A glutamate on a helix of the Paenibacillus phage portal protein stands out in this antibody's site, because the first hypervariable loop of VH gathers around it. The rest of the site spans that helix and neighbouring strands rich in charged side chains. All structures and binding effects described here are inferred by computation, and none is measured.

Target sequence, possibly a single domain: MATTDDGRPKKTATYAEYLVQTALKILNTERFQYVVYDADIGVERSEWANWEDVEIKRDIEEALTAHAEISQAEVLSMERDGQNMYLKIKLTGLAGEAELKEAIEL

Starting antibody Fv: VH: EVQLVQSGAEVKKPGESLKISCKGSGYTFTAYSIGWVRQMPGKGLEWMGIINPYVGFTRYSPSFQGQVTISADKSITTAYLQWSSLKASDTAMYYCARYDQVFHGGFDHWGQGTLVTVSS VL: DIVMTQTPLSSPVTLGQPASISCRSSQSLVDFDGDNDLYWLQQRPGQPPRLLIYEASNRYSGVPDRFSGSGAGTDFTLKISRVEAEDVGVYYCMQNFRMRFTFGGGTKVEIK

Computed backbone of the complex, before any changes:
């Protein structure tokens, strides 16, 4: 892992990787799957094929910002291509920012 | 330092199977996707597909859909490219490359390549 | 698919002189957040490709400042201000719009 000149990990690289990994975990957790968890954990991904883009965007943004480390999440691009969807999401965390670029199957 | 180390050169006959590997190190493997790129002898670069190793989702170029299988084992930070039945036309150099889905996009680190020769 | 057209196919250049490589895409590469999804790669003889320029105009880490990228939308240019012997190789433009990828046909830079 690269470091800054002062010996710390390059905050944007290591922290940004952490934000992206955290976002991927949340986006791949089906909400209401675990009875012991708060109902706000994860997304309703099984419903996305039947939802409009604005509903999917809201689900994503709310799920991500429910995590204590993510102060803001903004879906910058949501484009359907057959059974695939391209997502670009800006993640703002407590110590930096990252951009998740991902293609998923609906 | 970021490294992608690919498995060694292969000499195969038509009809044989093959699985080549790309091991990533020096970075958070599951935060980035891995793409595979073919370069036929004396030719340019062709994107084959890409995998997100955290979730296992793959996307293939239309030209390669159904022709190869891309997979990953995140526990050993390795991506794979696999043929069930090689053809002579599969003779080429194959590169893996890390897709920078965290900052700028693009393939920011490349493996050294795996030469696959398929001949009767 | 987005078609990427590079010119020239070959660029023989006198050592120390500039080189200019053009890349044109069949559709705009501007994402809705304003980024151009255009990248330049260098492949030296016998070596894997190497990223030079990301998002049309930004030099990747470790790339000498004699390399510069410009352009937007559908028309892009890579310039080498003063060609050195180590710059011999094939240069590719690449688009990654919506995480689908196509490369230009390549431009061979060589010393004459």
């Amino acid at each position: 892992m690269a470091t800054t000149d002062d010996g710390r990990p390059k905050k944007t690289a290591t922290y940004a990787e952490y934000l992206v990994q955290t976002a991927l975990k949340i986006l791949n957790t089906e909400r209401f799957q675990y009875v012991v968890y708060d109902a706000d954990i994860g997304v309703e991904r099984s419903e996305w094929a039947n939802w409009e883009d604005v509903e999917i965007k809201r689900d994503i943004e709310e799920a991500l910002t429910a995590h204590a480390e993510i102060s803001q999440a903004e879906v910058l691009s949501m484009e359907r291509d057959g059974q695939n969807m391209y997502l670009k999401i800006k993640l703002t965390g407590l110590a930096g920012e990252a951009e998740l670029k991902e293609a998923i199957e609906l | 330092e970021v490294q992608l180390v690919q498995s060694g050169a292969e000499v195969k006959k038509p009809g044989e199977s093959l699985k080549i590997s790309c091991k990533g190190s020096g970075y958070t493997f599951t935060a980035y996707s891995i793409g595979w790129v073919r370069q036929m002898p004396g030719k340019g670069l062709e994107w084959m597909g890409i995998i997100n190793p955290y979730v296992g989702f793959t996307r293939y170029s239309p030209s390669f859909q159904g022709q190869v299988t891309i997979s990953a084992d995140k526990s050993i930070t390795t991506a794979y490219l696999q043929w069930s039945s090689l053809k002579a036309s599969d003779t080429a150099m194959y590169y893996c490359a890390r897709y920078d889905q965290v900052f700028h996009g693009g393939f920011d680190h490349w493996g050294q390549g795996t030469l696959v020769t398929v001949s009767s | 698919d987005i078609v990427m057209t590079q010119t020239p196919l070959s660029s023989p250049v006198t050592l120390g002189q500039p080189a200019s490589i053009s890349c044109r895409s069949s559709q705009s590469l501007v994402d809705f957040d304003g980024d151009n999804d255009l990248y330049w790669l260098q492949q030296r003889p016998g070596q894997p490709p190497r990223l030079l320029i990301y998002e049309a105009s930004n030099r990747y880490s470790g790339v000498p400042d004699r390399f510069s990228g410009s352009g937007a939308g559908t028309d892009f240019t890579l310039k080498i201000s003063r060609v050195e012997a180590e710059d011999v190789g094939v240069y590719y433009c690449m688009q990654n719009f919506r995480m689908r990828f196509t490369f230009g046909g390549g431009t061979k830079v060589e010393i004459k």

Numbering is sequential along each chain. Antibody residues are marked VH or VL, and unmarked residues belong to the target. Initially, the glutamate, E17, meets VH T28, VH A31 and VH Y32. VH CDR-H3 pairs its backbone with E99 and K101, while VL forms salt bridges with E79, D81 and K88. Each candidate is compared with the reference, the best design so far.

## Candidate 1: VH S33M

VH S33M gives a poorer predicted binder than the starting design. The serine only grazes E102, and with methionine the antibody cannot be placed reliably. There may be too little room for the longer side chain.

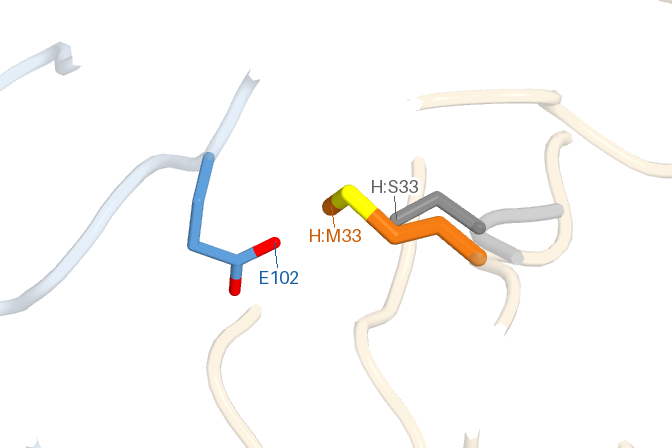
VH S33M near E102, with the old side chain gray, the new one orange and target residues blue. Dashes in these pictures mark polar contacts in a single prediction; the text counts only contacts that most of the models share.

## Candidate 2: VL F32S

With VL F32S, predicted affinity rises sharply, and this candidate becomes the reference. Phenylalanine rests against S77, whereas serine hydrogen-bonds to S77 and E79 and also reaches E79 through its backbone. A small polar residue appears to suit this polar patch, even though VH Y99 loses its packing against K101.

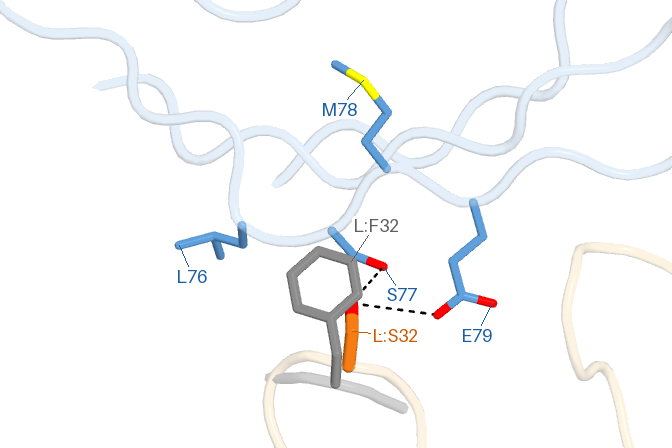
VL F32S with L76, S77, M78 and E79, the old binder superimposed on the new pose.

## Candidate 3: VL M99K

VL M99K brings a large predicted loss. Methionine lies against Y86, E102 and A103. Lysine keeps Y86 and forms a salt bridge with E102, but both it and VH R59 lose their packing with A103. The new charge pair probably cannot compensate for the nonpolar contact given up.

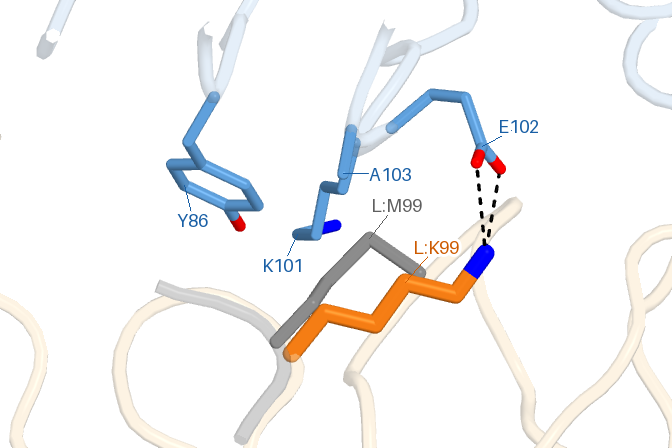
VL M99K among Y86, K101, E102 and A103.

## Candidate 4: VH F103Y

The VH F103Y candidate ranks lower. The ring stays against A16 and its new hydroxyl bonds to T14, but the backbone hydrogen bond to K101 disappears, as does that from VH T28 to E17. Accommodating the hydroxyl may disturb the alignment of the loops.

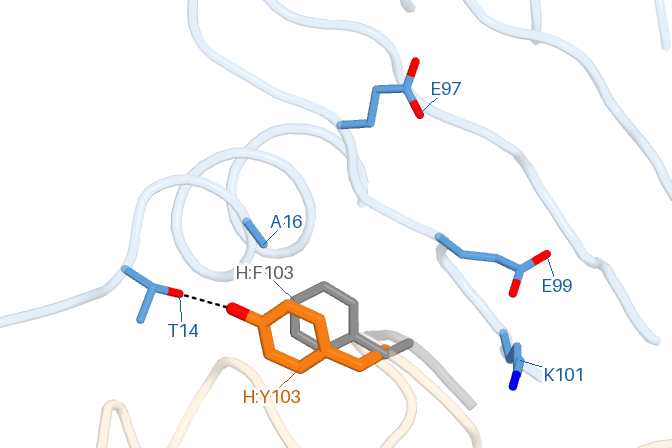
VH F103Y with T14, A16, E99 and K101.

## Candidate 5: VH V102I

VH V102I makes the modelled interaction much weaker. Valine fits against A16 and V20 while pairing its backbone with E99. Isoleucine contacts E17 and V20 and loses that pairing, and the VH F103 backbone releases K101. The extra carbon seems enough to push the loop off the strand.

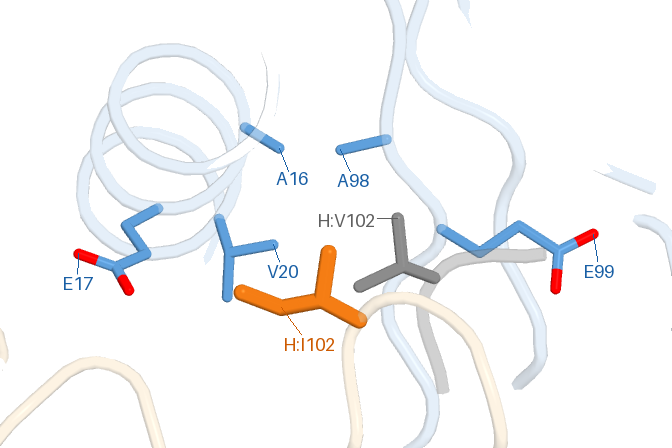
VH V102I beside A16, E17, V20 and E99.

## Candidate 6: VH F103G

Predicted affinity falls steeply with VH F103G. Glycine gives up the packing with A16 and the backbone bond to K101, merely brushing E99 and K101. Removing the ring probably leaves the loop looser, despite new contacts from VH Y99 and VH Q101 to K101.

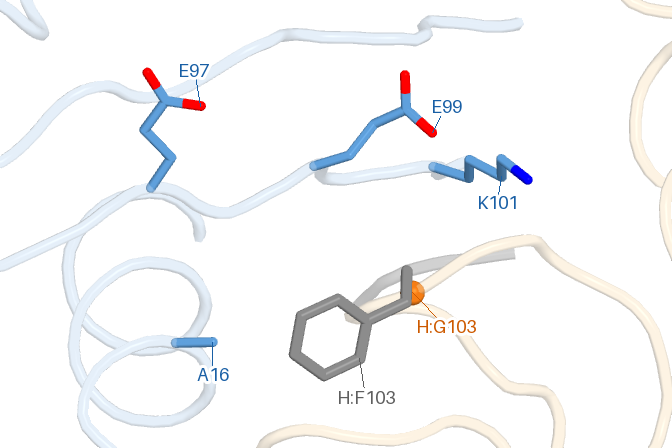
VH F103G with A16, E97, E99 and K101.

## Candidate 7: VH F57Y and VH V102W

Together, VH F57Y and VH V102W yield a far poorer predicted binder. In the reference, VH F57 contacts A103 and E105, and VH V102 sits between helix and strand. The new complex is too uncertain to interpret. Crowding by tryptophan is plausible, but neither substitution is tested alone.

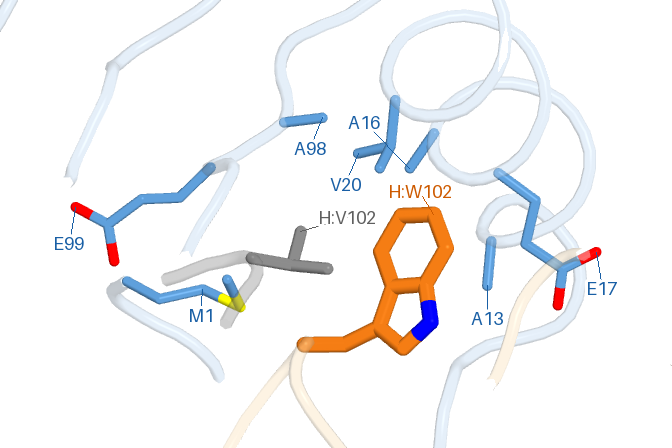
VH V102W with A13, A16, E17, V20 and E99.

## Candidate 8: VH V55T and VL R100S

Combining VH V55T with VL R100S produces a predicted gain, and both pass into the reference. Threonine trades valine's packing with N28 for glancing contact with L24, N28 and E102. Serine loses arginine's salt bridge to D81 and finds no stable partner. These mostly lost contacts do not explain the gain, which cannot be assigned to either substitution.

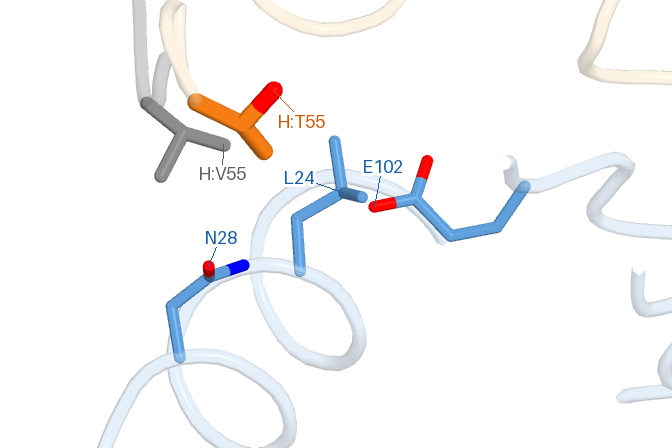
VH V55T near L24, N28 and E102.

## Candidate 9: VH A31K and VH F57I

The candidate carrying VH A31K and VH F57I ranks far lower. It replaces an alanine tucked against E17 and V20 and a ring lying on A103, and no dependable binding geometry emerges. Lysine may be too long for its space despite the nearby acid, though either substitution could be responsible.

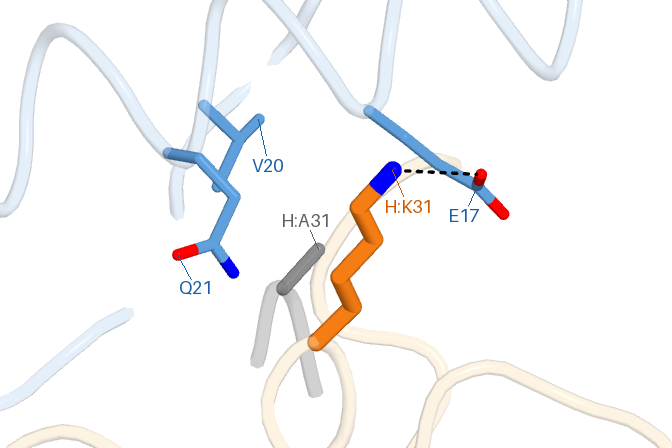
VH A31K beside E17, V20 and Q21.

## Candidate 10: VH F57V and VH V102N

A large predicted loss follows VH F57V with VH V102N. The first removes the ring next to A103, and the second puts a polar amide where valine meets nonpolar A16 and V20. Either could impair packing, but the antibody's placement is too doubtful to show new contacts.

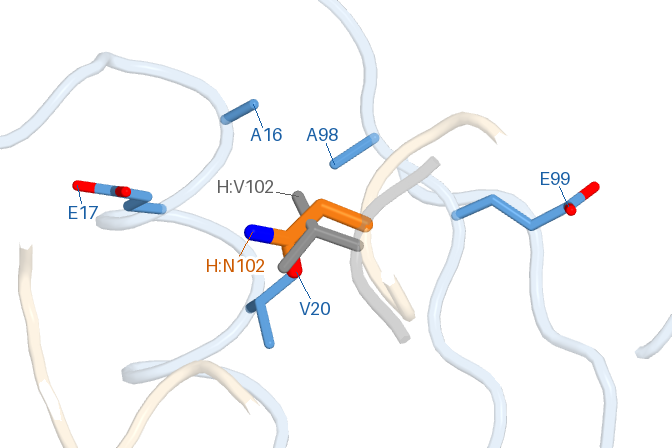
VH V102N with A16, E17, V20 and E99.

## Candidate 11: VH A31G

With VH A31G, the modelled interaction gets much weaker. The methyl group facing E17 and V20 is gone, and the model settles on no trustworthy arrangement. Alanine may both fill a small space and restrain the loop.

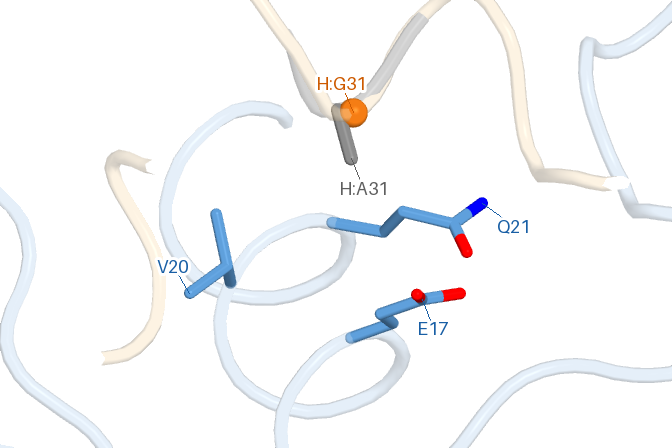
VH A31G next to E17, V20 and Q21.

## Candidate 12: VH Y32D

VH Y32D makes a much poorer predicted binder. Tyrosine both leans on E17 and hydrogen-bonds to it, while the aspartate complex cannot be modelled with confidence. Loss of the ring and repulsion between the acids are likely causes.

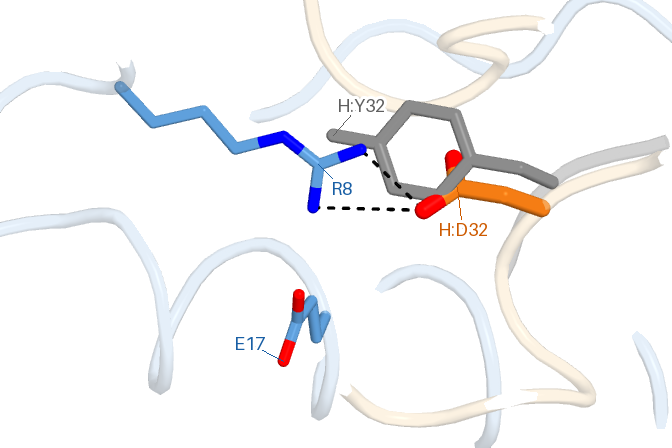
VH Y32D with R8 and E17.

## Candidate 13: VL M99V

After VL M99V, predicted affinity falls sharply. Methionine reaches Y86 and A103, but valine only skims E102 and A103. Taken with the lysine result, this suggests that the position needs both length and nonpolar character.

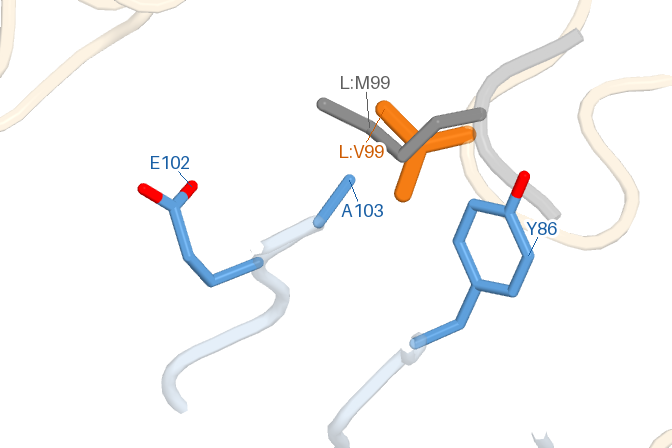
VL M99V near Y86, E102 and A103.

## Candidate 14: VH D100A

VH D100A ranks far lower than the reference. Aspartate has only marginal contact with K101, and alanine has no lasting target contact. However, neighbouring VH Q101 loses its backbone pairing and packing with K101, so the aspartate may help shape CDR-H3.

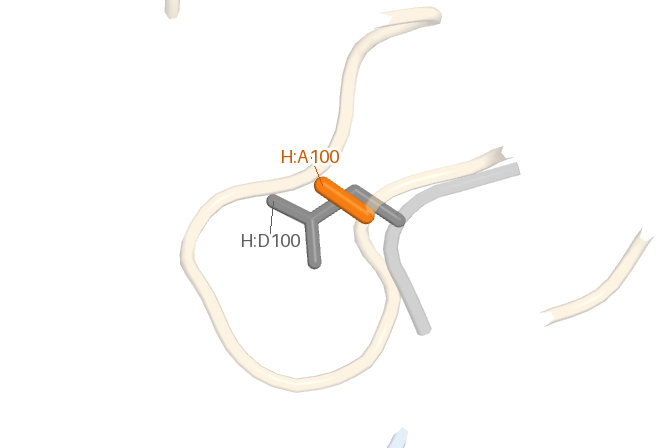
VH D100A, with no target residue near enough to draw.

## Candidate 15: VH A31I

VH A31I causes a large predicted loss. Isoleucine touches Q21 and L24 as well as alanine's partners, E17 and V20, but the antibody shifts and VH T28 loses its hydrogen bonds and packing with E17. The added bulk apparently displaces the loop.

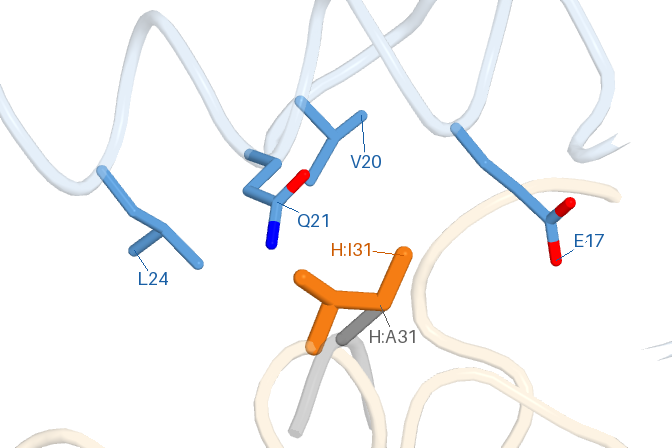
VH A31I with E17, V20, Q21 and L24.

## Candidate 16: VH Q101F and VH F103R

The modelled interaction becomes far weaker with VH Q101F and VH F103R. Both original residues bond to K101 through their backbones, and VH F103 also covers A13 and A16. No reliable complex results, so disruption of CDR-H3 is only an inference, and this pair does not separate the two effects.

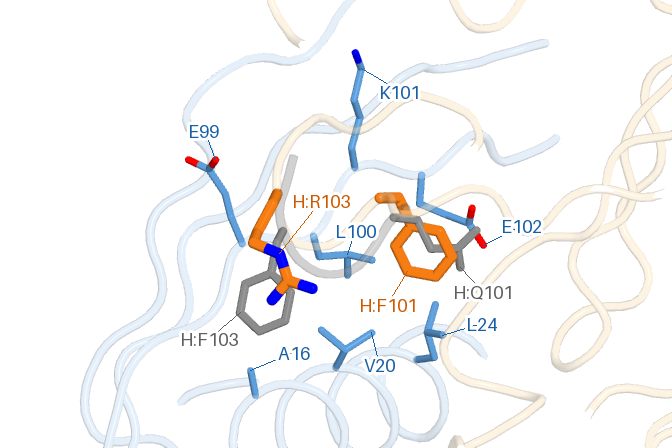
VH Q101F and VH F103R with A16, V20, L24 and E99 through E102.

## Candidate 17: VH F103R

On its own, VH F103R also ranks far lower. Arginine preserves the backbone bond to K101 but not the packing against A13 and A16. A flexible, charged side chain seems a poor match for these alanines.

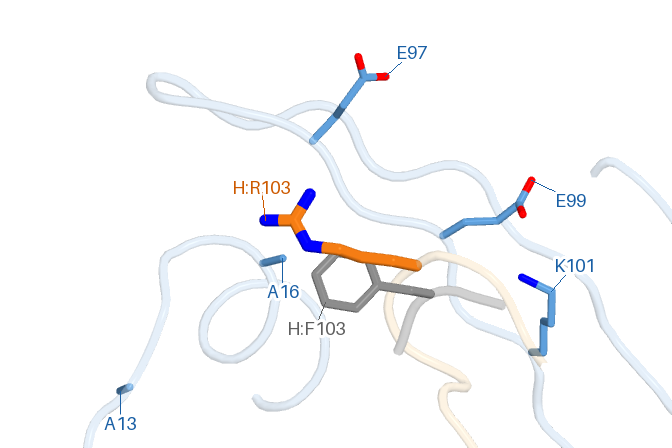
VH F103R with A13, A16, E97, E99 and K101.

## Candidate 18: VL F97R

VL F97R gives a better predicted binder and joins the reference. Phenylalanine scarcely reaches E79, whereas arginine forms a salt bridge with it, which probably accounts for the gain. Hydrogen bonds also appear from VL S32 to S77 and from VH N52 to E102.

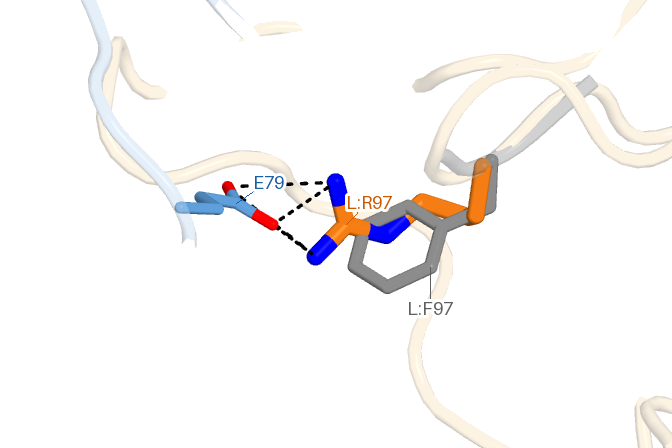
VL F97R beside E79.

## What the predictions favor

Candidate 18 is the best overall and ranks far higher than the start. It carries VH V55T, VL F32S, VL F97R and VL R100S.

Final sequences: VH: EVQLVQSGAEVKKPGESLKISCKGSGYTFTAYSIGWVRQMPGKGLEWMGIINPYTGFTRYSPSFQGQVTISADKSITTAYLQWSSLKASDTAMYYCARYDQVFHGGFDHWGQGTLVTVSS VL: DIVMTQTPLSSPVTLGQPASISCRSSQSLVDSDGDNDLYWLQQRPGQPPRLLIYEASNRYSGVPDRFSGSGAGTDFTLKISRVEAEDVGVYYCMQNRRMSFTFGGGTKVEIK

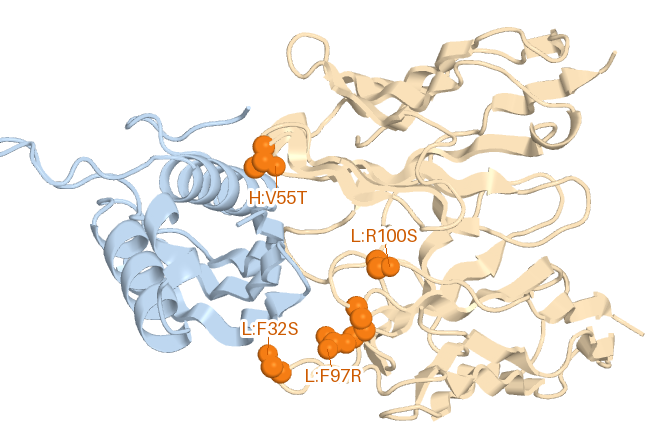
The final complex, with the target pale blue, the antibody pale orange and side chains that differ from the start as orange spheres.

Along the helix, the predictions favor a close fit. VH T28 and VH Y32 supply hydroxyls to E17, and alanine at VH 31 outranks both glycine and isoleucine. The nonpolar face formed by A13, A16 and V20 is best served by valine at VH 102 and phenylalanine at VH 103.

Along the strands, the favored designs keep the CDR-H3 backbone paired with E99 and K101, apparently supported by VH D100. They offer a small hydrogen-bonding residue at VL 32, arginines at VL 97 and VL 98 for E79, VL CDR-L1 aspartates for K88, and a long nonpolar side chain at VL 99 for Y86.

The predictions argue against extra bulk at VH 31 or VH 102, glycine at VH 31 or VH 103, an acid facing E17, and charge at VH 103 or VL 99. They also disfavor new side-chain contacts that come at the cost of the backbone hydrogen bonds between CDR-H3 and the strand.